Changing the binder at an acidic strand of a YCII-related domain protein

D54 is the residue to notice first on this target, a YCII-related domain-containing protein from Halobacteriales. It is an acid on an exposed strand, followed at once by a second acid, E55, and then by the small, less polar T56 and A57. Around this acidic edge the site changes character. V20, F19, A65 and the ring of Y52 offer greasy surface, while K50, R100 and K108 carry positive charge, and E111 adds another acid near K108. A binder here has to answer several kinds of chemistry at once. Every structure described below, and every effect on binding, is the output of a structure prediction model and its scoring of the interface; nothing was measured.

Target sequence: MSISSSPDPNRTTTYAVQFVLEVDDRAFADTLLDAVPDRDAARIDAEGYKTYVDETALGNPAVGASVPFYDLTAAEALYVSLQEVDGLEHCVESGTLAIREHAGVIEKGHEPPVVARTAYP

The binder is a small protein of 63 residues, built mostly from strands. In the starting design F42, F44 and L49 cover the greasy patch, L47 reaches into a pocket lined by A16, R100, H102 and P112, and charged side chains pair with K50, D54 and E111.

Starting binder sequence: MKKVEIEKDGDNIYLYIEDDDESPYYFRVELFYRIDDVIVVFFFDGLDLKKIEFDAEDVRIER

Structure prediction before any mutation:
Amino acid sequence: MSISSSPDPNRTTTYAVQFVLEVDDRAFADTLLDAVPDRDAARIDAEGYKTYVDETALGNPAVGASVPFYDLTAAEALYVSLQEVDGLEHCVESGTLAIREHAGVIEKGHEPPVVARTAYP
Amino acid sequence: MKKVEIEKDGDNIYLYIEDDDESPYYFRVELFYRIDDVIVVFFFDGLDLKKIEFDAEDVRIER
């Protein structure tokens, strides 16, 4: 028997909605965070769920999230809803919102494939 | 001996990490900033969102 790089039938593909944004308005930062579902929401892989709220040296909120879903449709729904949050002009510098796919084996330092991406500005 | 650099390459910023016993790694930086003697770096390691704080003296910043 040989060890193969073929797909493992027990692996689960996930689709993570990801962003890290520095914004210049606290109310907008709060609105972004409110749009992110809770860790225990349906279809979310809770093991990979992570959010951060920090403050930069300029006193601006830094908001980050990685929200992995078990199905692409759920990831796309969140991705679209985040694109529609009023106030995206508050991003201080360039930032991105993306959906990334993880199919079980990603080498350290390699980025997962991008399913969708929006750059801000 | 571990080597840590933050370097700009085109429109992207990369975190370079080299350990004596491992192959070097690049991560595309989502955001970094300095507060006092600490450099804070956010990046994705696969799907894992990482926040790592480095002593600023340990990081070489390339323009």

Binding-wise, the Y33→E + F42→I variant is predicted to be essentially unchanged, so the starting design remains the parent sequence. Y33, on the binder's fourth strand, packs on the target's T56; E33 reaches T56 and A57 and hydrogen-bonds to the backbone of A57. On the fifth strand, F42 touches V20, Y52 and D54, whereas the smaller I42 keeps only Y52. A plausible reading is that the new hydrogen bond and the lost packing offset each other.

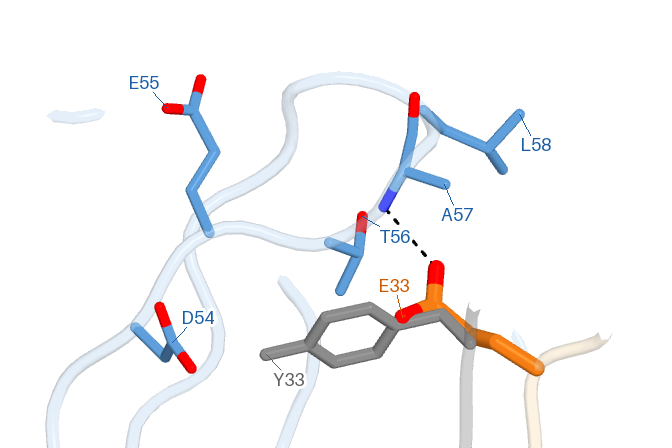
Close-up of Y33→E, with the old side chain in gray, the new one in orange and the target's D54, E55, T56, A57 and L58 in blue. In every panel, a dashed line is a polar contact in that particular model; the text goes by what most predictions agree on, which may be fewer bonds.

According to the prediction, I35→K + K51→R + E53→R makes the binder better at holding the target, and this variant becomes the parent sequence. I35 packs on the target's A57; K35 instead forms a salt bridge with E55. On the sixth strand, R51 keeps the salt bridge that K51 made with D54, and R53 adds another to D54 where E53 had no steady contact. The likely reason is charge: positive side chains now face the acidic edge, though the three replacements cannot be ranked.

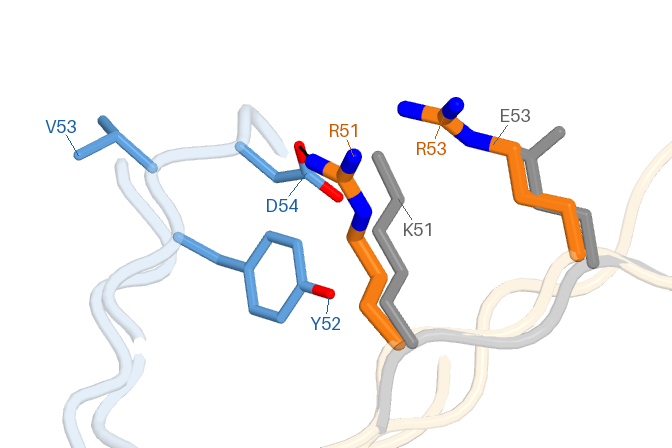
Close-up of K51→R and E53→R beside the target's Y52, V53 and D54.

Annotation for the binder: D48→E + L49→T is predicted to make it bind the target much worse, and the parent sequence stays. In the parent, D48 forms a salt bridge with the target's K50, and its neighbor L49 packs on K50, Y52, G64 and A65. The model finds no reliable placement for the variant, so there are no new contacts to compare. E48 keeps the negative charge, while T49 is smaller and more polar than leucine, which may suit the greasy patch less well.

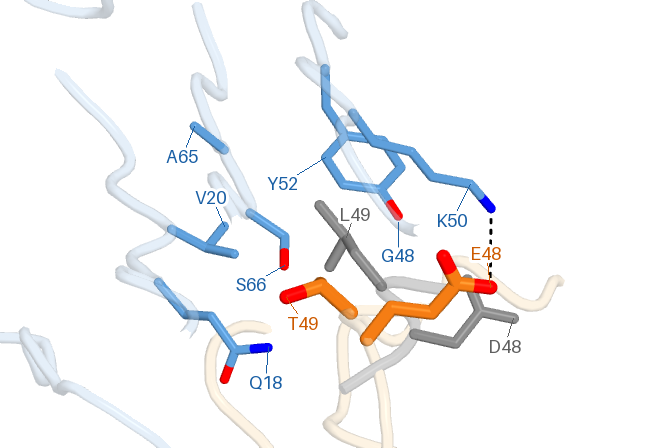
Close-up of D48→E and L49→T near the target's Q18, V20, G48, K50, Y52, A65 and S66.

As for R28→W + F44→S + L49→G, the binder ends up binding far worse in the prediction, and the parent sequence is kept. R28, on the third strand, pairs with the target's E111; F44 packs on Q18, F19 and V20; L49 covers K50, Y52, G64 and A65. Again the variant has no dependable pose. The replacements remove one charge and two large greasy side chains, a probable loss on both counts, but they cannot be separated.

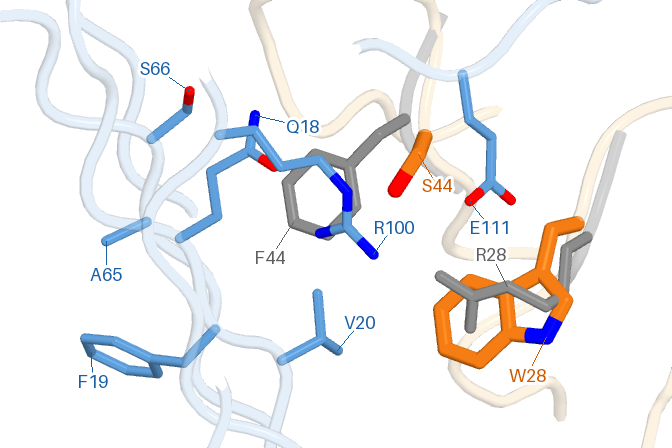
Close-up of R28→W and F44→S, with the variant laid onto the earlier design's pose, near the target's Q18, F19, V20, A65, S66, R100 and E111.

Annotation, Y25→V + R28→E: probably a worse binder, by the model's estimate, and the parent sequence is retained. Both positions lie on the third strand. V25 still packs on the target's K108, as Y25 does. R28 gives up its salt bridge with E111, and E28 sits close to that same acid. Repulsion between like charges is the likelier explanation, although the smaller V25 may contribute.

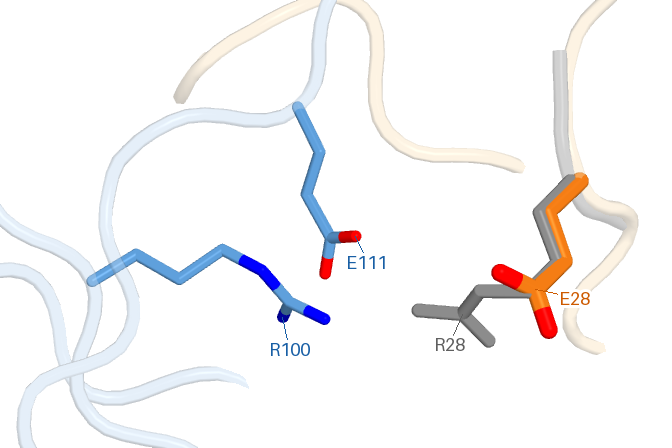
Close-up of R28→E beside the target's R100 and E111.

Binding-wise, the P24→G + V40→T variant is predicted to be improved, and it becomes the new parent sequence. Neither position does much at the interface: residue 24 has no steady contact before or after, and residue 40 only grazes the target's D54 in both forms. Elsewhere K35 gains packing on A57, while L49 loses K50 and R51 loses its packing on D54. These small shifts do not explain the gain.

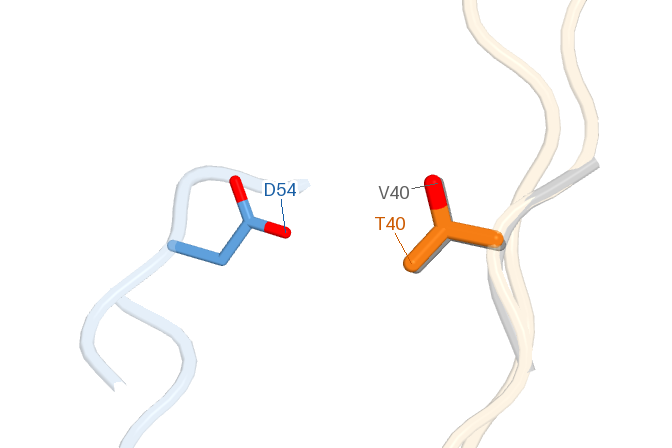
Close-up of V40→T beside the target's D54.

According to the prediction, R28→K + L31→N makes the binder much worse at holding the target, so the parent sequence stands. K28 keeps the positive charge but loses the salt bridge with the target's E111, remaining near the like-charged R100. On the fourth strand, L31 packs on V20; N31 gives that up for a hydrogen bond to E22. Losing an ion pair and a greasy contact together plausibly costs more than one hydrogen bond returns.

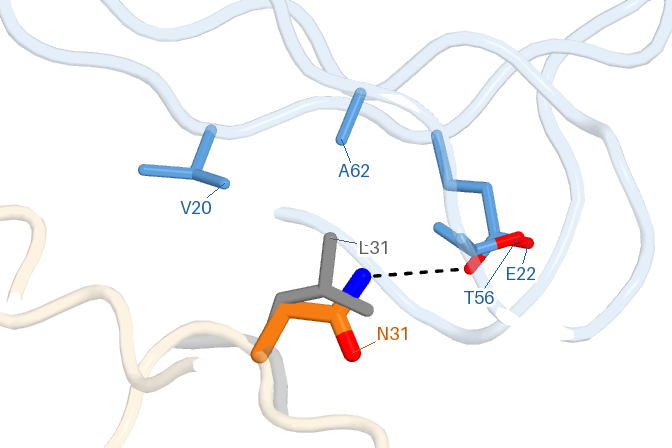
Close-up of L31→N near the target's V20, E22, T56 and A62.

Annotation for the binder: E18→Q + Y33→W + F42→L + E62→I is predicted to make it bind the target better, and this variant is carried forward as the parent sequence. Positions 18 and 62 of the binder touch nothing steadily in either form. Y33 packs on the target's E55 and T56 and hydrogen-bonds to D54; W33 packs on D54, E55, T56, A57 and A62 and hydrogen-bonds to the backbone of E55. L42 keeps only V20 of the contacts F42 had. The larger aromatic side chain at 33 is the likeliest source of the gain, but the other replacements came with it.

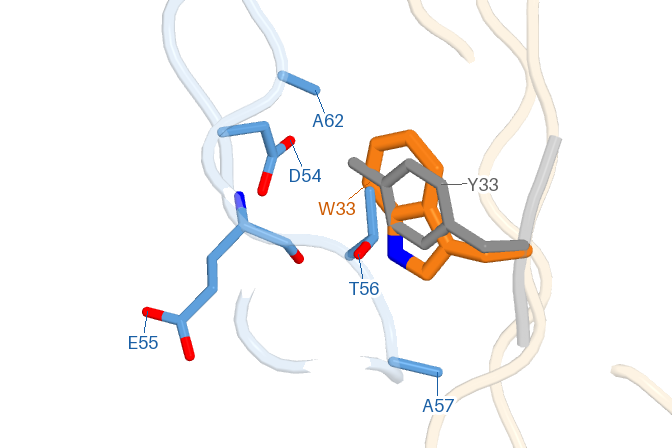
Close-up of Y33→W among the target's D54, E55, T56, A57 and A62.

As for F27→L + R28→H + D45→A + R51→Y, the binder ends up binding far worse by prediction, and the parent sequence is unchanged. L27 loses the packing of F27 on the target's K108 and G109. H28 loses the salt bridge with E111, A45 the one with K108, and Y51 the one with D54, though Y51 still packs on Y52. The loss of three ion pairs is a reasonable explanation, with no way to apportion it.

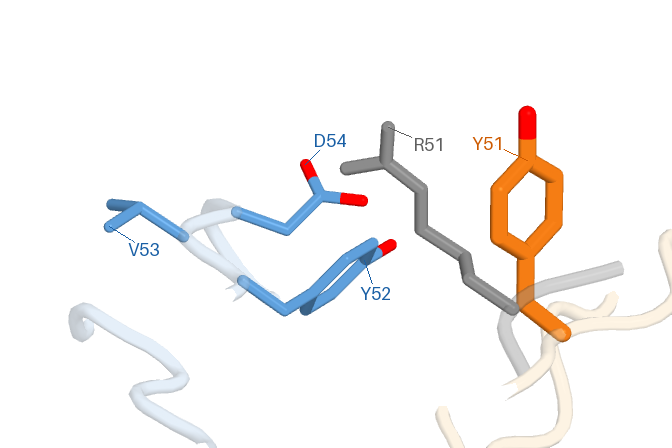
Close-up of R51→Y beside the target's Y52, V53 and D54.

Annotation, Y25→M + E30→M + K35→P: probably a much worse binder, on the model's evidence, and the parent sequence stays. Y25 packs on the target's K108, E30 on V20, and K35 lightly brushes E55, T56 and A57. No trustworthy pose emerges for the variant. Proline is a poor fit within a strand, so P35 may disturb the binder itself, but the methionines could also matter.

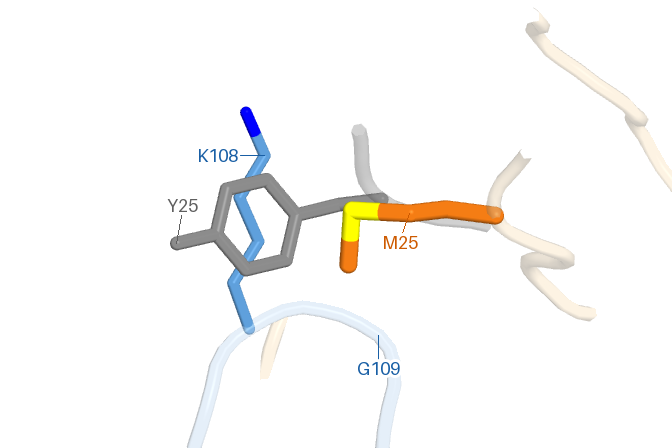
Close-up of Y25→M beside the target's K108 and G109.

Binding-wise, the F44→W + L47→V variant is predicted to be severely impaired, and the parent sequence is kept. F44 packs on the target's Q18, F19, V20 and S66. L47, in a loop, packs on A16, R100, H102 and P112, and its backbone hydrogen-bonds to Q18 and S66. With the variant's placement uncertain, only size offers a clue: W44 may be too large for its place and V47 too short for its pocket.

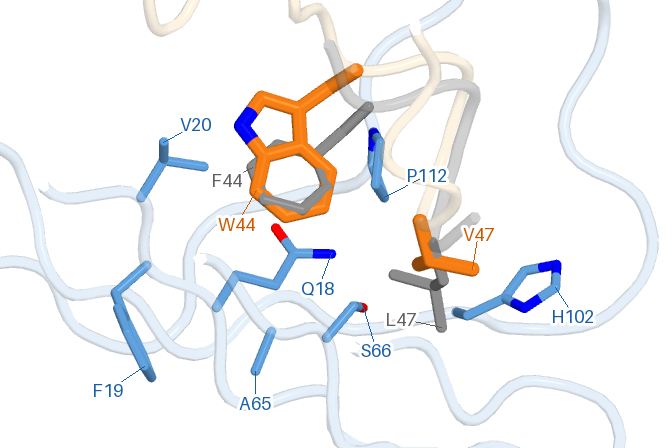
Close-up of F44→W and L47→V near the target's Q18, F19, V20, A65, S66, H102 and P112.

According to the prediction, Y26→M + F44→N + D48→Q + L49→E makes the binder much worse at holding the target, and the parent sequence remains. Y26 only skims the target's G109, but F44 and L49 cover the greasy patch and D48 pairs with K50. The model cannot place the variant with confidence. Polar N44 and charged E49 are probably unsuited to greasy surroundings, and Q48 cannot form the salt bridge.

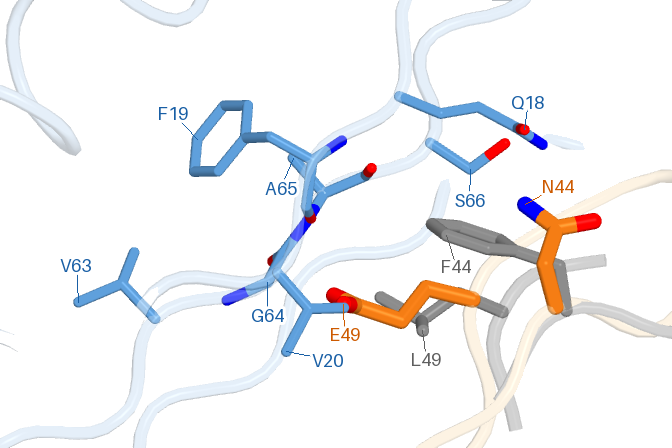
Close-up of F44→N and L49→E, with the variant laid onto the earlier design's pose, near the target's Q18, F19, V20, V63, G64, A65 and S66.

Annotation for the binder: K35→E + R53→H is predicted to make it bind the target far worse, leaving the parent sequence in place. E35 packs on the target's A57, yet it brings negative charge to an edge that already holds D54 and E55. H53 makes no steady contact, so the salt bridge between R53 and D54 is gone. W33 also loses its packing on E55 and A62. Both replacements weaken the charge match, which probably accounts for the result.

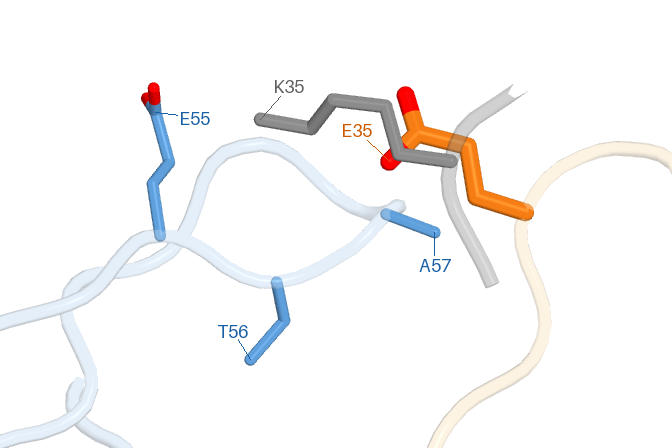
Close-up of K35→E beside the target's E55, T56 and A57.

As for E30→D + D45→G + R51→E, the binder ends up binding far worse in the model's estimate, and the parent sequence holds. E30 packs on the target's V20, D45 pairs with K108, and R51 pairs with D54 while packing on Y52. The variant yields no pose firm enough to read. E51 would put an acid where the parent answers D54 with a base, a likely but unisolated cause.

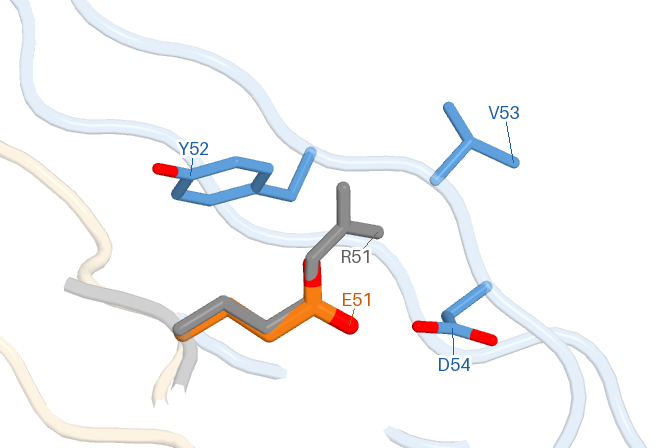
Close-up of R51→E, with the variant laid onto the earlier design's pose, beside the target's Y52, V53 and D54.

Annotation, F27→Y + W33→Y + K50→E + R53→E: probably a much worse binder, as modelled, and the parent sequence is retained. Y27 keeps the packing on the target's K108 and G109. Y33 packs only on T56 and hydrogen-bonds to D54, giving up the wider reach of W33. E50 removes a positive charge near K108 but gains no steady contact, and E53 loses the salt bridge with D54. Less aromatic cover and a poorer charge match together may explain the drop.

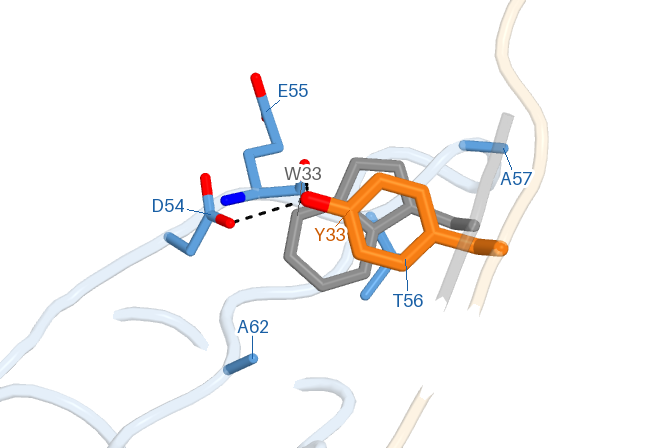
Close-up of W33→Y among the target's D54, E55, T56, A57 and A62.

Binding-wise, the Y26→F + K35→D variant is predicted to be badly impaired, and the parent sequence stays. F26 grazes the target's G109 just as Y26 does. D35 packs on A57 but places an acid beside E55, and like-charge repulsion there is the probable problem. Farther away, D45 loses its salt bridge with K108, and L47 loses A16 and its backbone hydrogen bond to Q18.

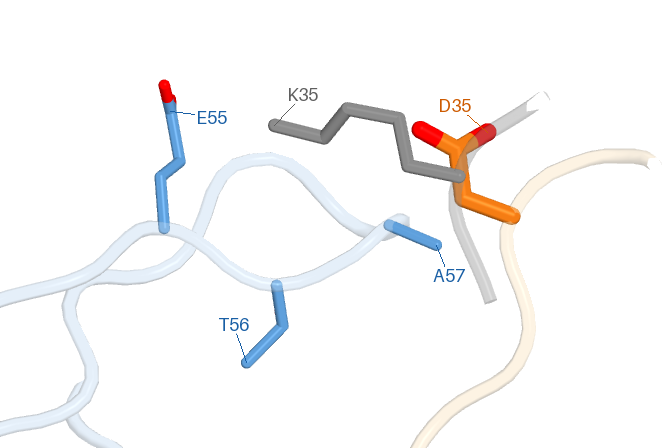
Close-up of K35→D beside the target's E55, T56 and A57.

According to the prediction, I13→V + L47→F makes the binder no better or worse at holding the target, and the parent sequence is not replaced. Residue 13 has no steady contact in either form. F47 fills more of the pocket than L47, adding T14, Y15, P68, E101 and I106, while its backbone keeps the hydrogen bond to S66 and loses the one to Q18. The extra packing brings no predicted gain, and the contacts do not show why.

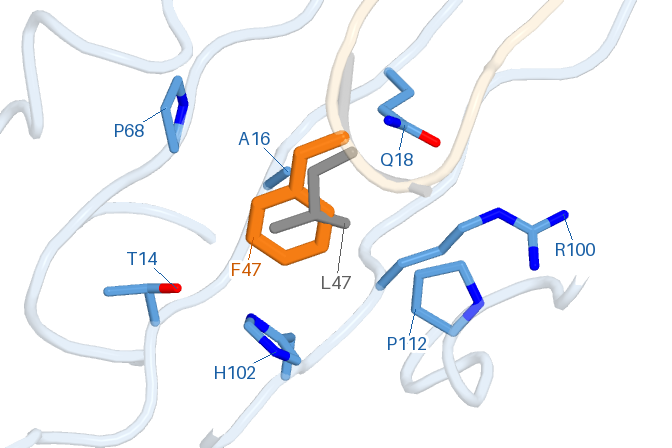
Close-up of L47→F near the target's T14, A16, Q18, P68, R100, H102 and P112.

The overall best is therefore the parent sequence that took in E18→Q + Y33→W + F42→L + E62→I, on top of the two earlier sets carried forward. It is predicted to bind far better than the starting design.

Best binder sequence: MKKVEIEKDGDNIYLYIQDDDESGYYFRVELFWRKDDVITVLFFDGLDLKRIRFDAEDVRIIR

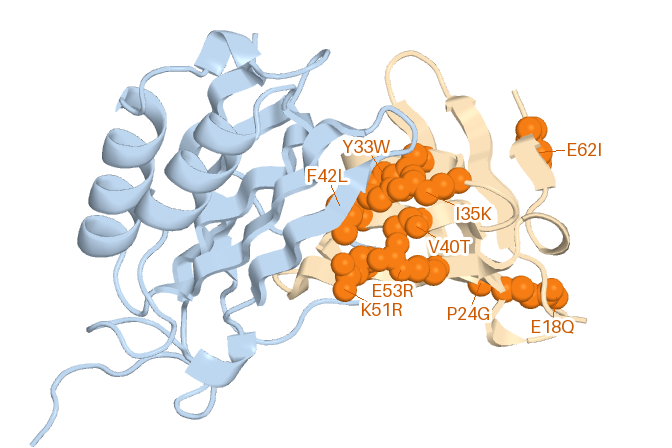
The whole final complex, with the target in pale blue, the binder in pale orange and the side chains that differ from the start as orange spheres.

What this target wants from a binder, as far as the predictions favor anything, is positive charge against D54 and E55. Arginine at 51 and 53 and lysine at 35 arrive together in an improved variant, and every later set that removes any of them fares far worse, though always alongside other replacements. Beside them, position 33 favors a broad aromatic: tryptophan comes in with a gain, while glutamate, tested earlier, is neutral in its set.

The greasy patch around V20 and A65 favors phenylalanine at 44 and leucine at 49. Small, polar or charged substitutes appear only in much weaker variants, as does the larger W44. Position 42 is more forgiving, since isoleucine and leucine both occur in variants that hold up. Position 47 favors a sizeable greasy side chain; phenylalanine is tolerated, while valine appears only in a failed pair.

Arginine at 28 is the safest choice opposite E111, because glutamate, lysine, histidine and tryptophan all come with losses. Aspartate at 45 and 48 suits K108 and K50, and even the close substitute E48 sits in a failed set. The main things to avoid are acids facing D54 and E55, polar groups on the greasy patch, and the loss of several ion pairs at once. Since most replacements were tried in company, these are leanings rather than proven rules.